User: The target is a bacterial 4Fe-4S ferredoxin, a small iron-sulfur protein. Where does this antibody Fv sit on it?

Target: MAKGKSVTHVINRDWCKGCGICVHFCPKQVLELDSDEKAVAARPEDCIACKLCEIRCPDLAIEIQIEKEGE

Starting Fv: VH: EVQLVESGGGLVQPGGSLRLSCAASGFTLSNSAMHWVRQAPGKGLEWVGLIFPLVGYAIYDPKFQDRATISADNSKNTAYLQMNSLRAEDTAVYYCARENPLSLDYWGQGTLVTVSS VL: DIQMTQSPSSLSASVGDRVTITCRASRDIYSLLNWYQQKPGKAPKVLIYYADNLQEGVPSRFSGSGSGTDYTLTISSLQPEDFATYYCLQLGSRPLTFGQGTKVEIK

Co-folded model of the target and the binder:
């Protein structure tokens, strides 16, 4: 049986300056700021792979890697 | 009730500048991304850019990058589009629109900018 | 830039007809596609978001489908108020880009 997409949130903590755009504007509320004010994928299983956070990050700190899973 | 009202349009000479306003009511501007879209008479829709008013970060279509500035004043619940070096092809109705992250769900009625000598 | 090729550019149809409008993206847009309706002198109104979700308040005769690069708006039974221009918008890459529009006219 075919599987759905697999999504990995790659976040460069050195580049992220904690602006909160990705947190506030994720349509599935996948992301949060941690105690260091860095973006983290708190609910990665809810991600719809839309790439809005990657496209809009002013720090270029977020990459969304989409992989089709085979069996 | 959500409303957006654009203003500041009118007749402008080539080479001139103008500043359009988008006054928002029924929601807090800084909780949304705000877009500017234009439409030349008889033509299709063209995206100009957006702003995240919470942080003041704007993204532009590159063809406007060096002569457009999108800004916001959260205390007035208002977004702005400043256009410089205007040309005849900038004649259009300019709309502002609110983003619901997956769509532009509320639009103003637009303001007409006419660039003519 | 992602080019959105909208087809057809115009069509003539009668009330009750099934109407299909397509948008093709030059690259994958990850279903970040809206459909808008615009009547003369009015602002656009969103009909469909995320390719196939019906906006609240929009009649169920409107539907969207597609994924990847190919997307379709369908009006199952055209009504008099549906004569308008329709635009797709991709939000999957910046700059955001609209299709060139499809004018639906009375036959």

Reply: The modelled site spans helical residues I21, H24, F25, L52, I55 and R56, and loop residues including P27, I48, C50, K51 and P58. Numbering is sequential along each chain; antibody residues carry VH or VL, and unlabelled ones are the target's. All structures and binding effects here are computed, not measured.

User: VH Y57 rests on I21 and P58, and VH L102 on P27. Would VH Y57I with VH L102Y mature affinity?

Reply: No, predicted affinity erodes. VH I57 keeps both partners, VH Y102 adds I48 and L52, and the VH P101 backbone hydrogen-bonds to R56. These gains don't explain the decline.

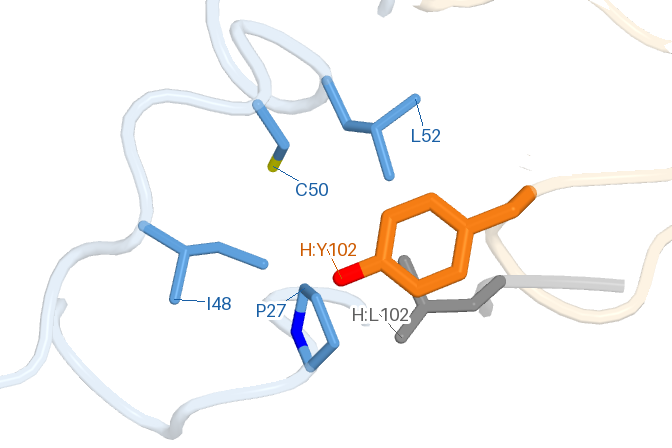
VH L102Y beside P27, I48, C50 and L52, with the old side chain gray, the new one orange and target residues blue. In every panel, a dashed line is a polar contact in that particular model; the text goes by what most predictions agree on, which may be fewer bonds.

User: VH P101 lies against P27, and VL Y30 against K51 and I66. After VH P101Q and VL Y30F, does binding go down?

Reply: No, it is predicted to stay about level. VH Q101 only grazes P27 and VL F30 keeps just K51. New packing elsewhere, on L52 and C50, may compensate.

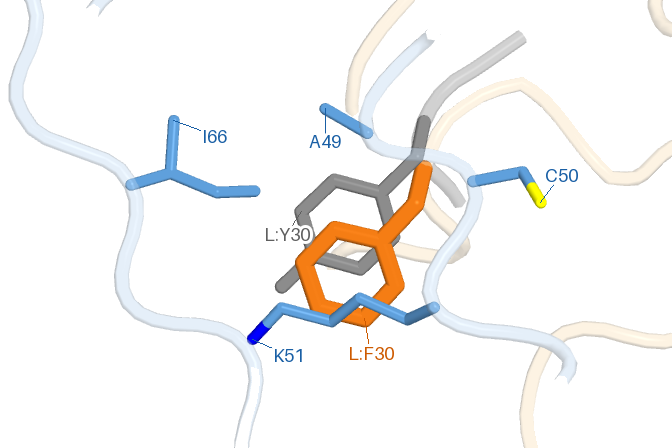
VL Y30F near A49, C50, K51 and I66.

User: Would VL Y30F hurt if paired with VL S31D, where the serine has no steady target contact?

Reply: No, the pair should help, and it becomes the best design so far. VL F30 retains K51 and I66 and adds a backbone hydrogen bond to K5. VL D31 meets K3 and forms a salt bridge with K5. An acid plausibly suits these lysines, though neither change is isolated.

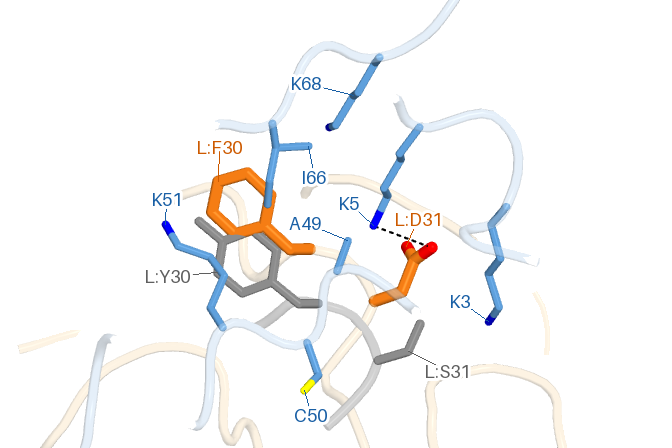
VL Y30F and VL S31D near K3, K5, K51 and I66.

User: Is VH L104V, at a position without steady contact, worth pursuing alongside VL F30Y, which replaces that phenylalanine on K5, K51 and I66?

Reply: Yes, predicted binding improves, and both changes carry forward. VH V104 makes no steady contact, and VL Y30 holds only K51. Elsewhere, VH P101 gains F25, VL L32 gains L52 and VL Y50 gains C50, while VL R94 loses its packing on I55. The loops may settle better, but the cause is uncertain.

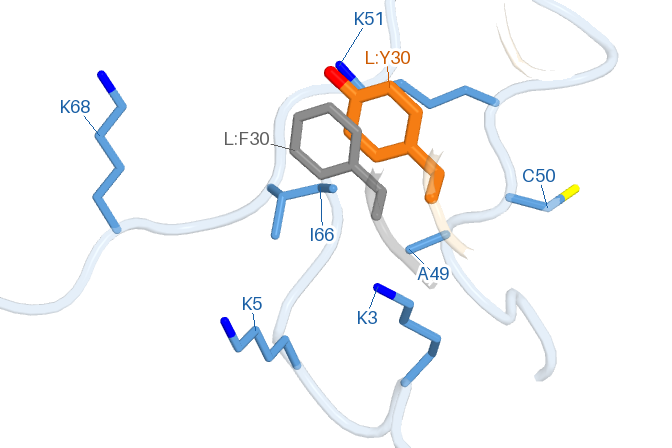
VL F30Y near K3, K5, K51 and I66.

User: Neither VH L29 nor VH N100 steadily touches the target. Would VH L29I with VH N100R count as affinity-maturing?

Reply: No, computed affinity is essentially flat, so the best design so far stands. The replacements also make no lasting contact, which probably explains it.

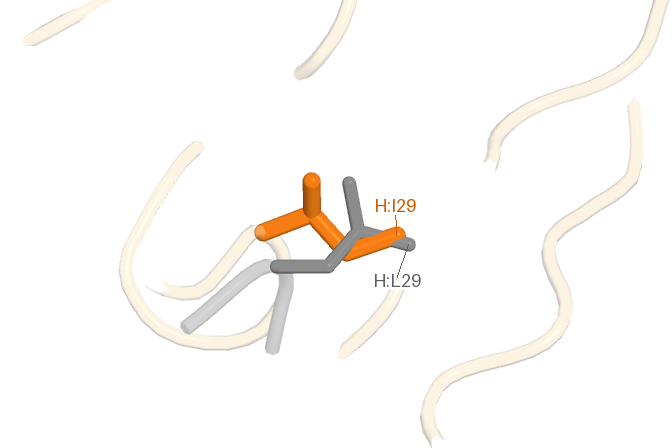
VH L29I, with no target residue close enough to draw.

User: Does binding drop when VH N100R comes with VH Y57F, altering the ring on I21 and P58?

Reply: No, it is expected to hold about steady. VH F57 covers the same pair and VH R100 stays uninvolved, suggesting the tyrosine hydroxyl is dispensable.

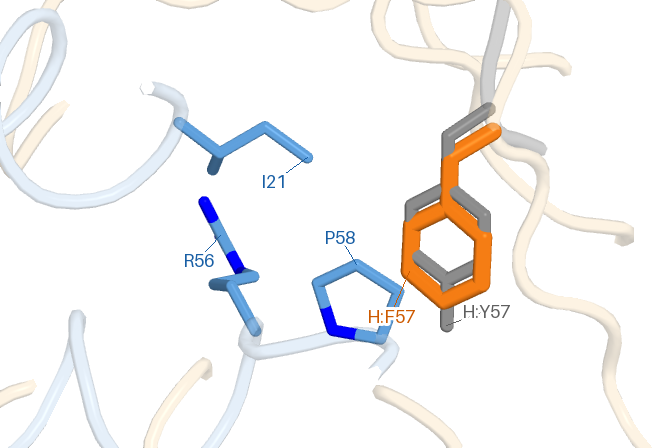
VH Y57F beside I21, R56 and P58.

User: Would that same VH Y57F hurt together with VL Q55E, where the glutamine has no regular target partner?

Reply: Yes, this design is predicted to bind worse. VH F57 still lies on I21 and P58, and VL E55 finds no partner, so the contacts offer no explanation.

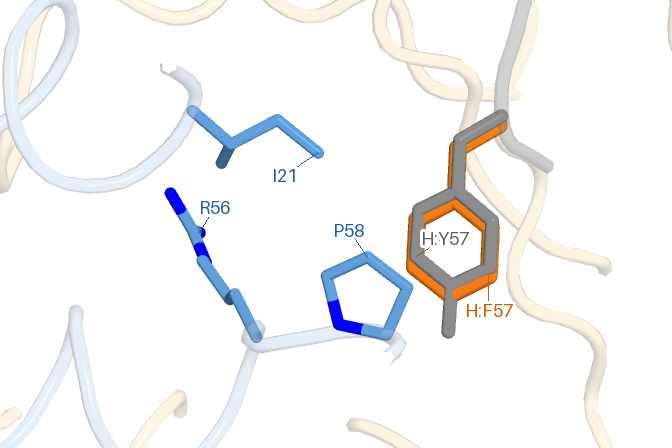
VH Y57F with I21, R56 and P58.

User: VH V55 sits on I21, while VL L91 brushes L52, I55 and R56. Is VH V55F with VL L91I worth pursuing?

Reply: No, modelled binding weakens. VH F55 spreads over C19, G20, I21, H24 and F25, but VH P101 loses F25, and VL I91 no longer reaches R56. The bulky ring may disturb neighboring packing, though either change could be responsible.

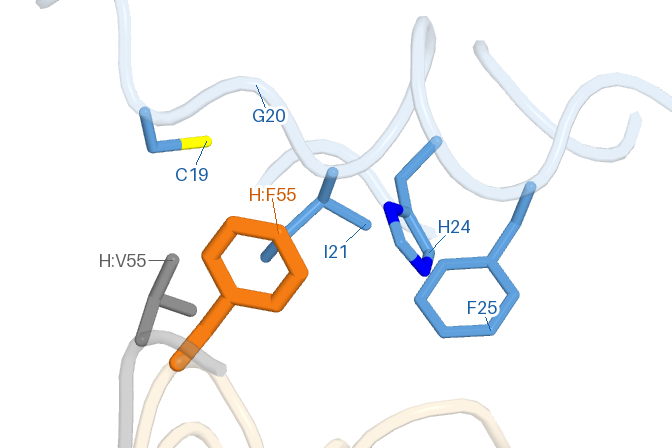
VH V55F among C19, G20, I21, H24 and F25.

User: VH N31 skims F25, and VH F52 nestles against I21, F25 and R56. Would VH N31L with VH F52L mature affinity?

Reply: No, predicted affinity falls sharply. VH L31 gains packing and a backbone hydrogen bond with H24, and VH L52 keeps all three partners, while VL L32 loses the target's L52. Leucine may fill this spot less well than a flat aromatic ring.

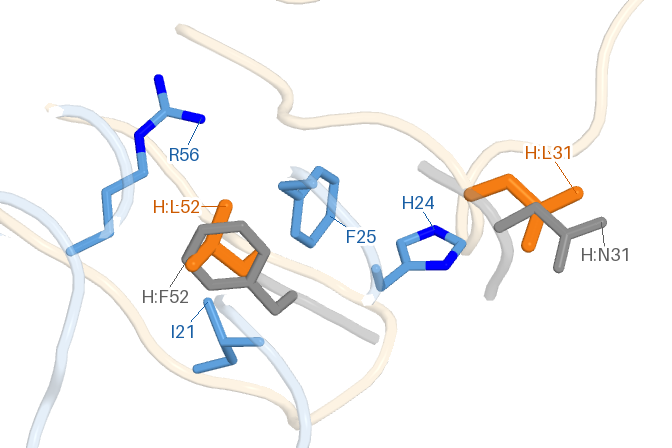
VH F52L and VH N31L near I21, H24, F25 and R56.

User: VL Y50 covers I48 and C50, and VL G92 just reaches I55. After VL Y50H and VL G92R, does binding go down?

Reply: Yes, steeply in the predictions. VL H50 retains only a faint touch on C50. VL R92 forms a salt bridge with E54 but sits near the positive K51. Lost packing and charge repulsion probably both contribute.

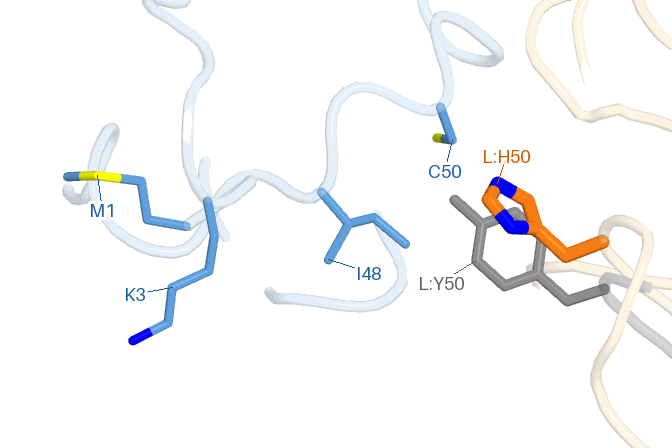
VL Y50H near M1, K3, I48 and C50.

User: Would VH F52E and VH P101F hurt, replacing the ring on I21, F25 and R56 and the proline on F25 and P27?

Reply: Yes, they are predicted to hurt badly. VH E52 keeps its neighbors and adds a salt bridge to R56, while VH F101 holds only P27. Placing a charge against hydrophobic I21 and F25 is likely costly, and losing proline may loosen the loop.

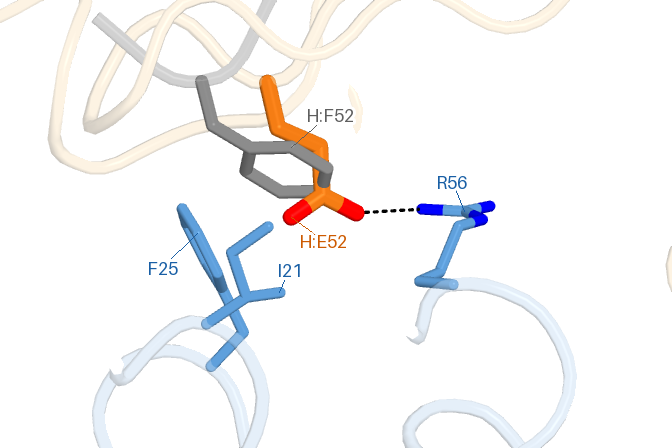
VH F52E beside I21, F25 and R56.

User: In the best design so far, VL D31 only grazes K3, as VL G92 does I55. Is VL D31L with VL G92V worth pursuing?

Reply: No, predicted binding is far worse. The complex cannot be modelled reliably, so its contacts are unknown. Removing an acid near lysines could matter, as could crowding the space glycine leaves.

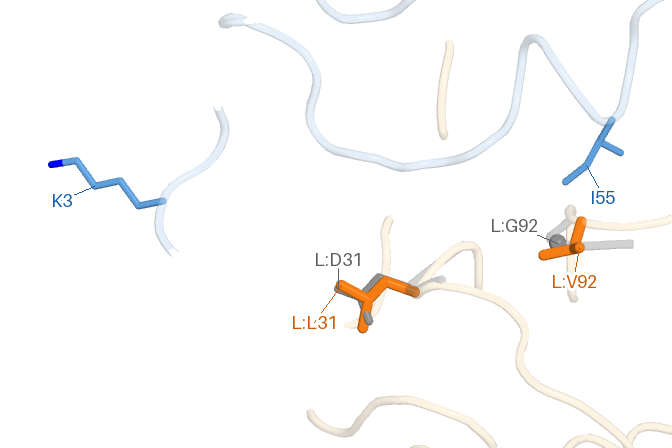
VL G92V and VL D31L near K3 and I55.

User: VH S32 lightly touches F25. Would VH S32Q mature affinity when VH F52L replaces the ring on I21, F25 and R56?

Reply: No, computed affinity declines. VH Q32 still only skims F25, and VH L52 loses R56. VH P101 also leaves F25, and VL R94 loses its hydrogen bond to the I55 backbone. This again suggests the ring matters, although it never changes alone.

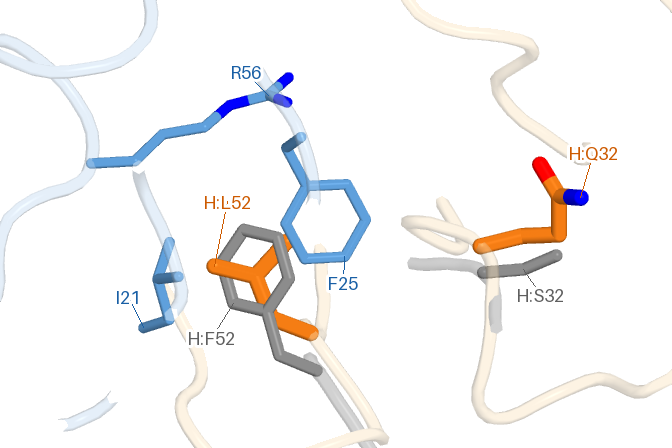
VH F52L and VH S32Q near I21, F25 and R56.

User: VL P95 has no steady target contact. Does binding drop when VL P95L joins VH Y57F, at the ring on I21 and P58?

Reply: No, it is predicted to rise, giving a new best design so far. VH F57 keeps both partners, and VL L95 makes no steady contact. However, neighboring VL R94 now packs on I55 and hydrogen-bonds to the C57 backbone. Since the other designs with VH Y57F show no gain, removing the proline plausibly helps by repositioning this arginine.

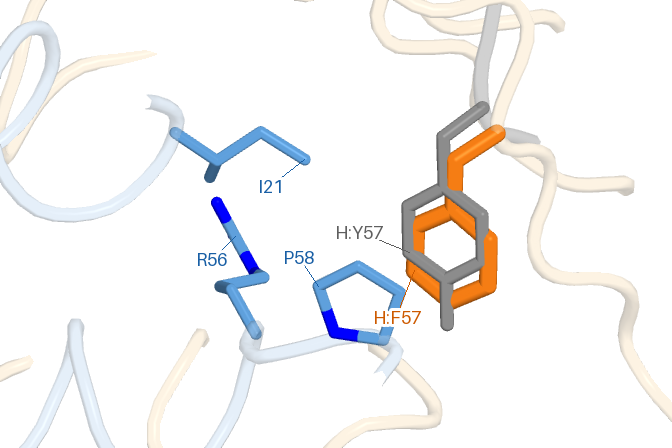
VH Y57F next to I21, R56 and P58.

User: VH L50 brushes R56, and VH F57 rests on I21 and P58. Would VH L50R with VH F57W hurt?

Reply: Yes, weaker binding is expected. VH W57 extends its packing to R56, but VH R50 puts a positive charge beside that same arginine. Repulsion may outweigh the added contact.

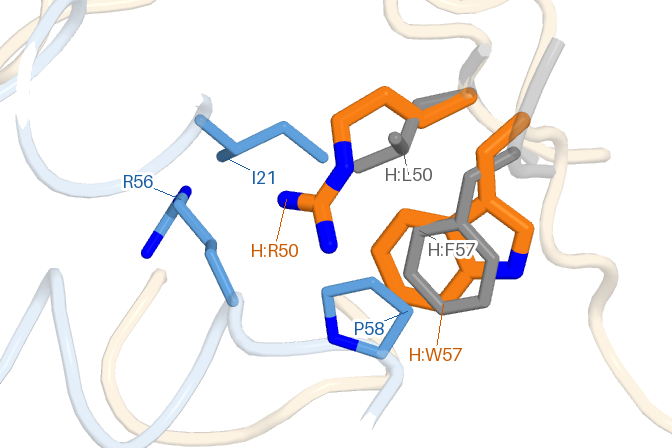
VH F57W and VH L50R near I21, R56 and P58.

User: Is VH L29I with VL Q55E worth pursuing, given that neither original residue steadily meets the target?

Reply: Not for binding, which is predicted to be about unchanged. Neither replacement engages the target, likely leaving the interface much as it is.

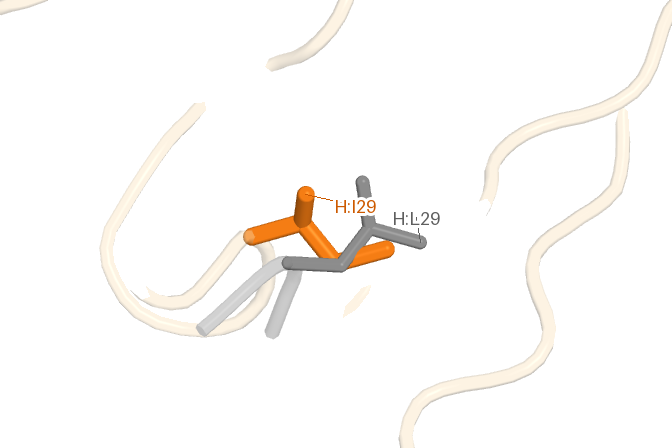
VH L29I, too far from the target for any of its residues to appear.

User: Which design comes out best, and what does this target want?

Reply: The best carries VH Y57F, VH L104V, VL S31D and VL P95L. It has a confidently modelled interface and far better predicted binding than the start.

Final Fv: VH: EVQLVESGGGLVQPGGSLRLSCAASGFTLSNSAMHWVRQAPGKGLEWVGLIFPLVGFAIYDPKFQDRATISADNSKNTAYLQMNSLRAEDTAVYYCARENPLSVDYWGQGTLVTVSS VL: DIQMTQSPSSLSASVGDRVTITCRASRDIYDLLNWYQQKPGKAPKVLIYYADNLQEGVPSRFSGSGSGTDYTLTISSLQPEDFATYYCLQLGSRLLTFGQGTKVEIK

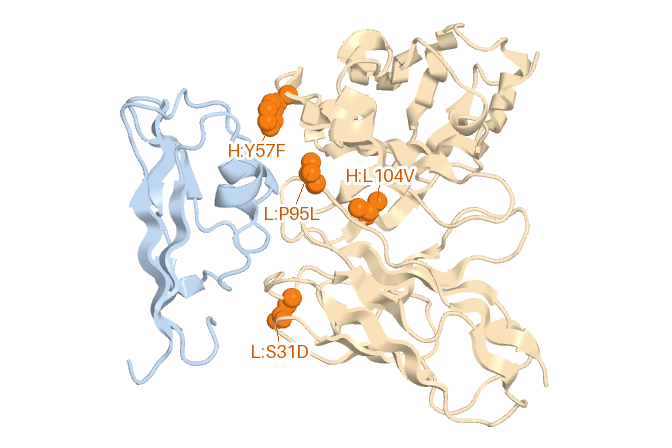
The whole final complex, with the target pale blue, the antibody pale orange and side chains differing from the start as orange spheres.

The predictions favor aromatic rings at VH 52, against I21, F25 and R56, and VH 57, against I21 and P58. Smaller hydrophobic residues complete that face: VH L54 on H24, VH V55 on C19 and I21, VH P101 on F25 and P27, and VH L102 on P27. VL Y30 covers K51, VL L32 covers C50 and L52, and VL Y50 covers I48 and C50.

The favored polar anchors are the salt bridge from VH E99 to R56 and hydrogen bonds from VL Y50 to the I48 backbone and VL R94 to the I55 and C57 backbones. An acid at VL 31, valine at VH 104 and leucine at VL 95 accompany predicted gains, perhaps indirectly.

Because changes come in pairs, the cautions are inferences: avoid positive charges beside R56 or K51, replacing the rings at VH 52 or VL 50, and adding bulk at VH 55 or VL 92. Extra contacts alone do not ensure better predicted binding.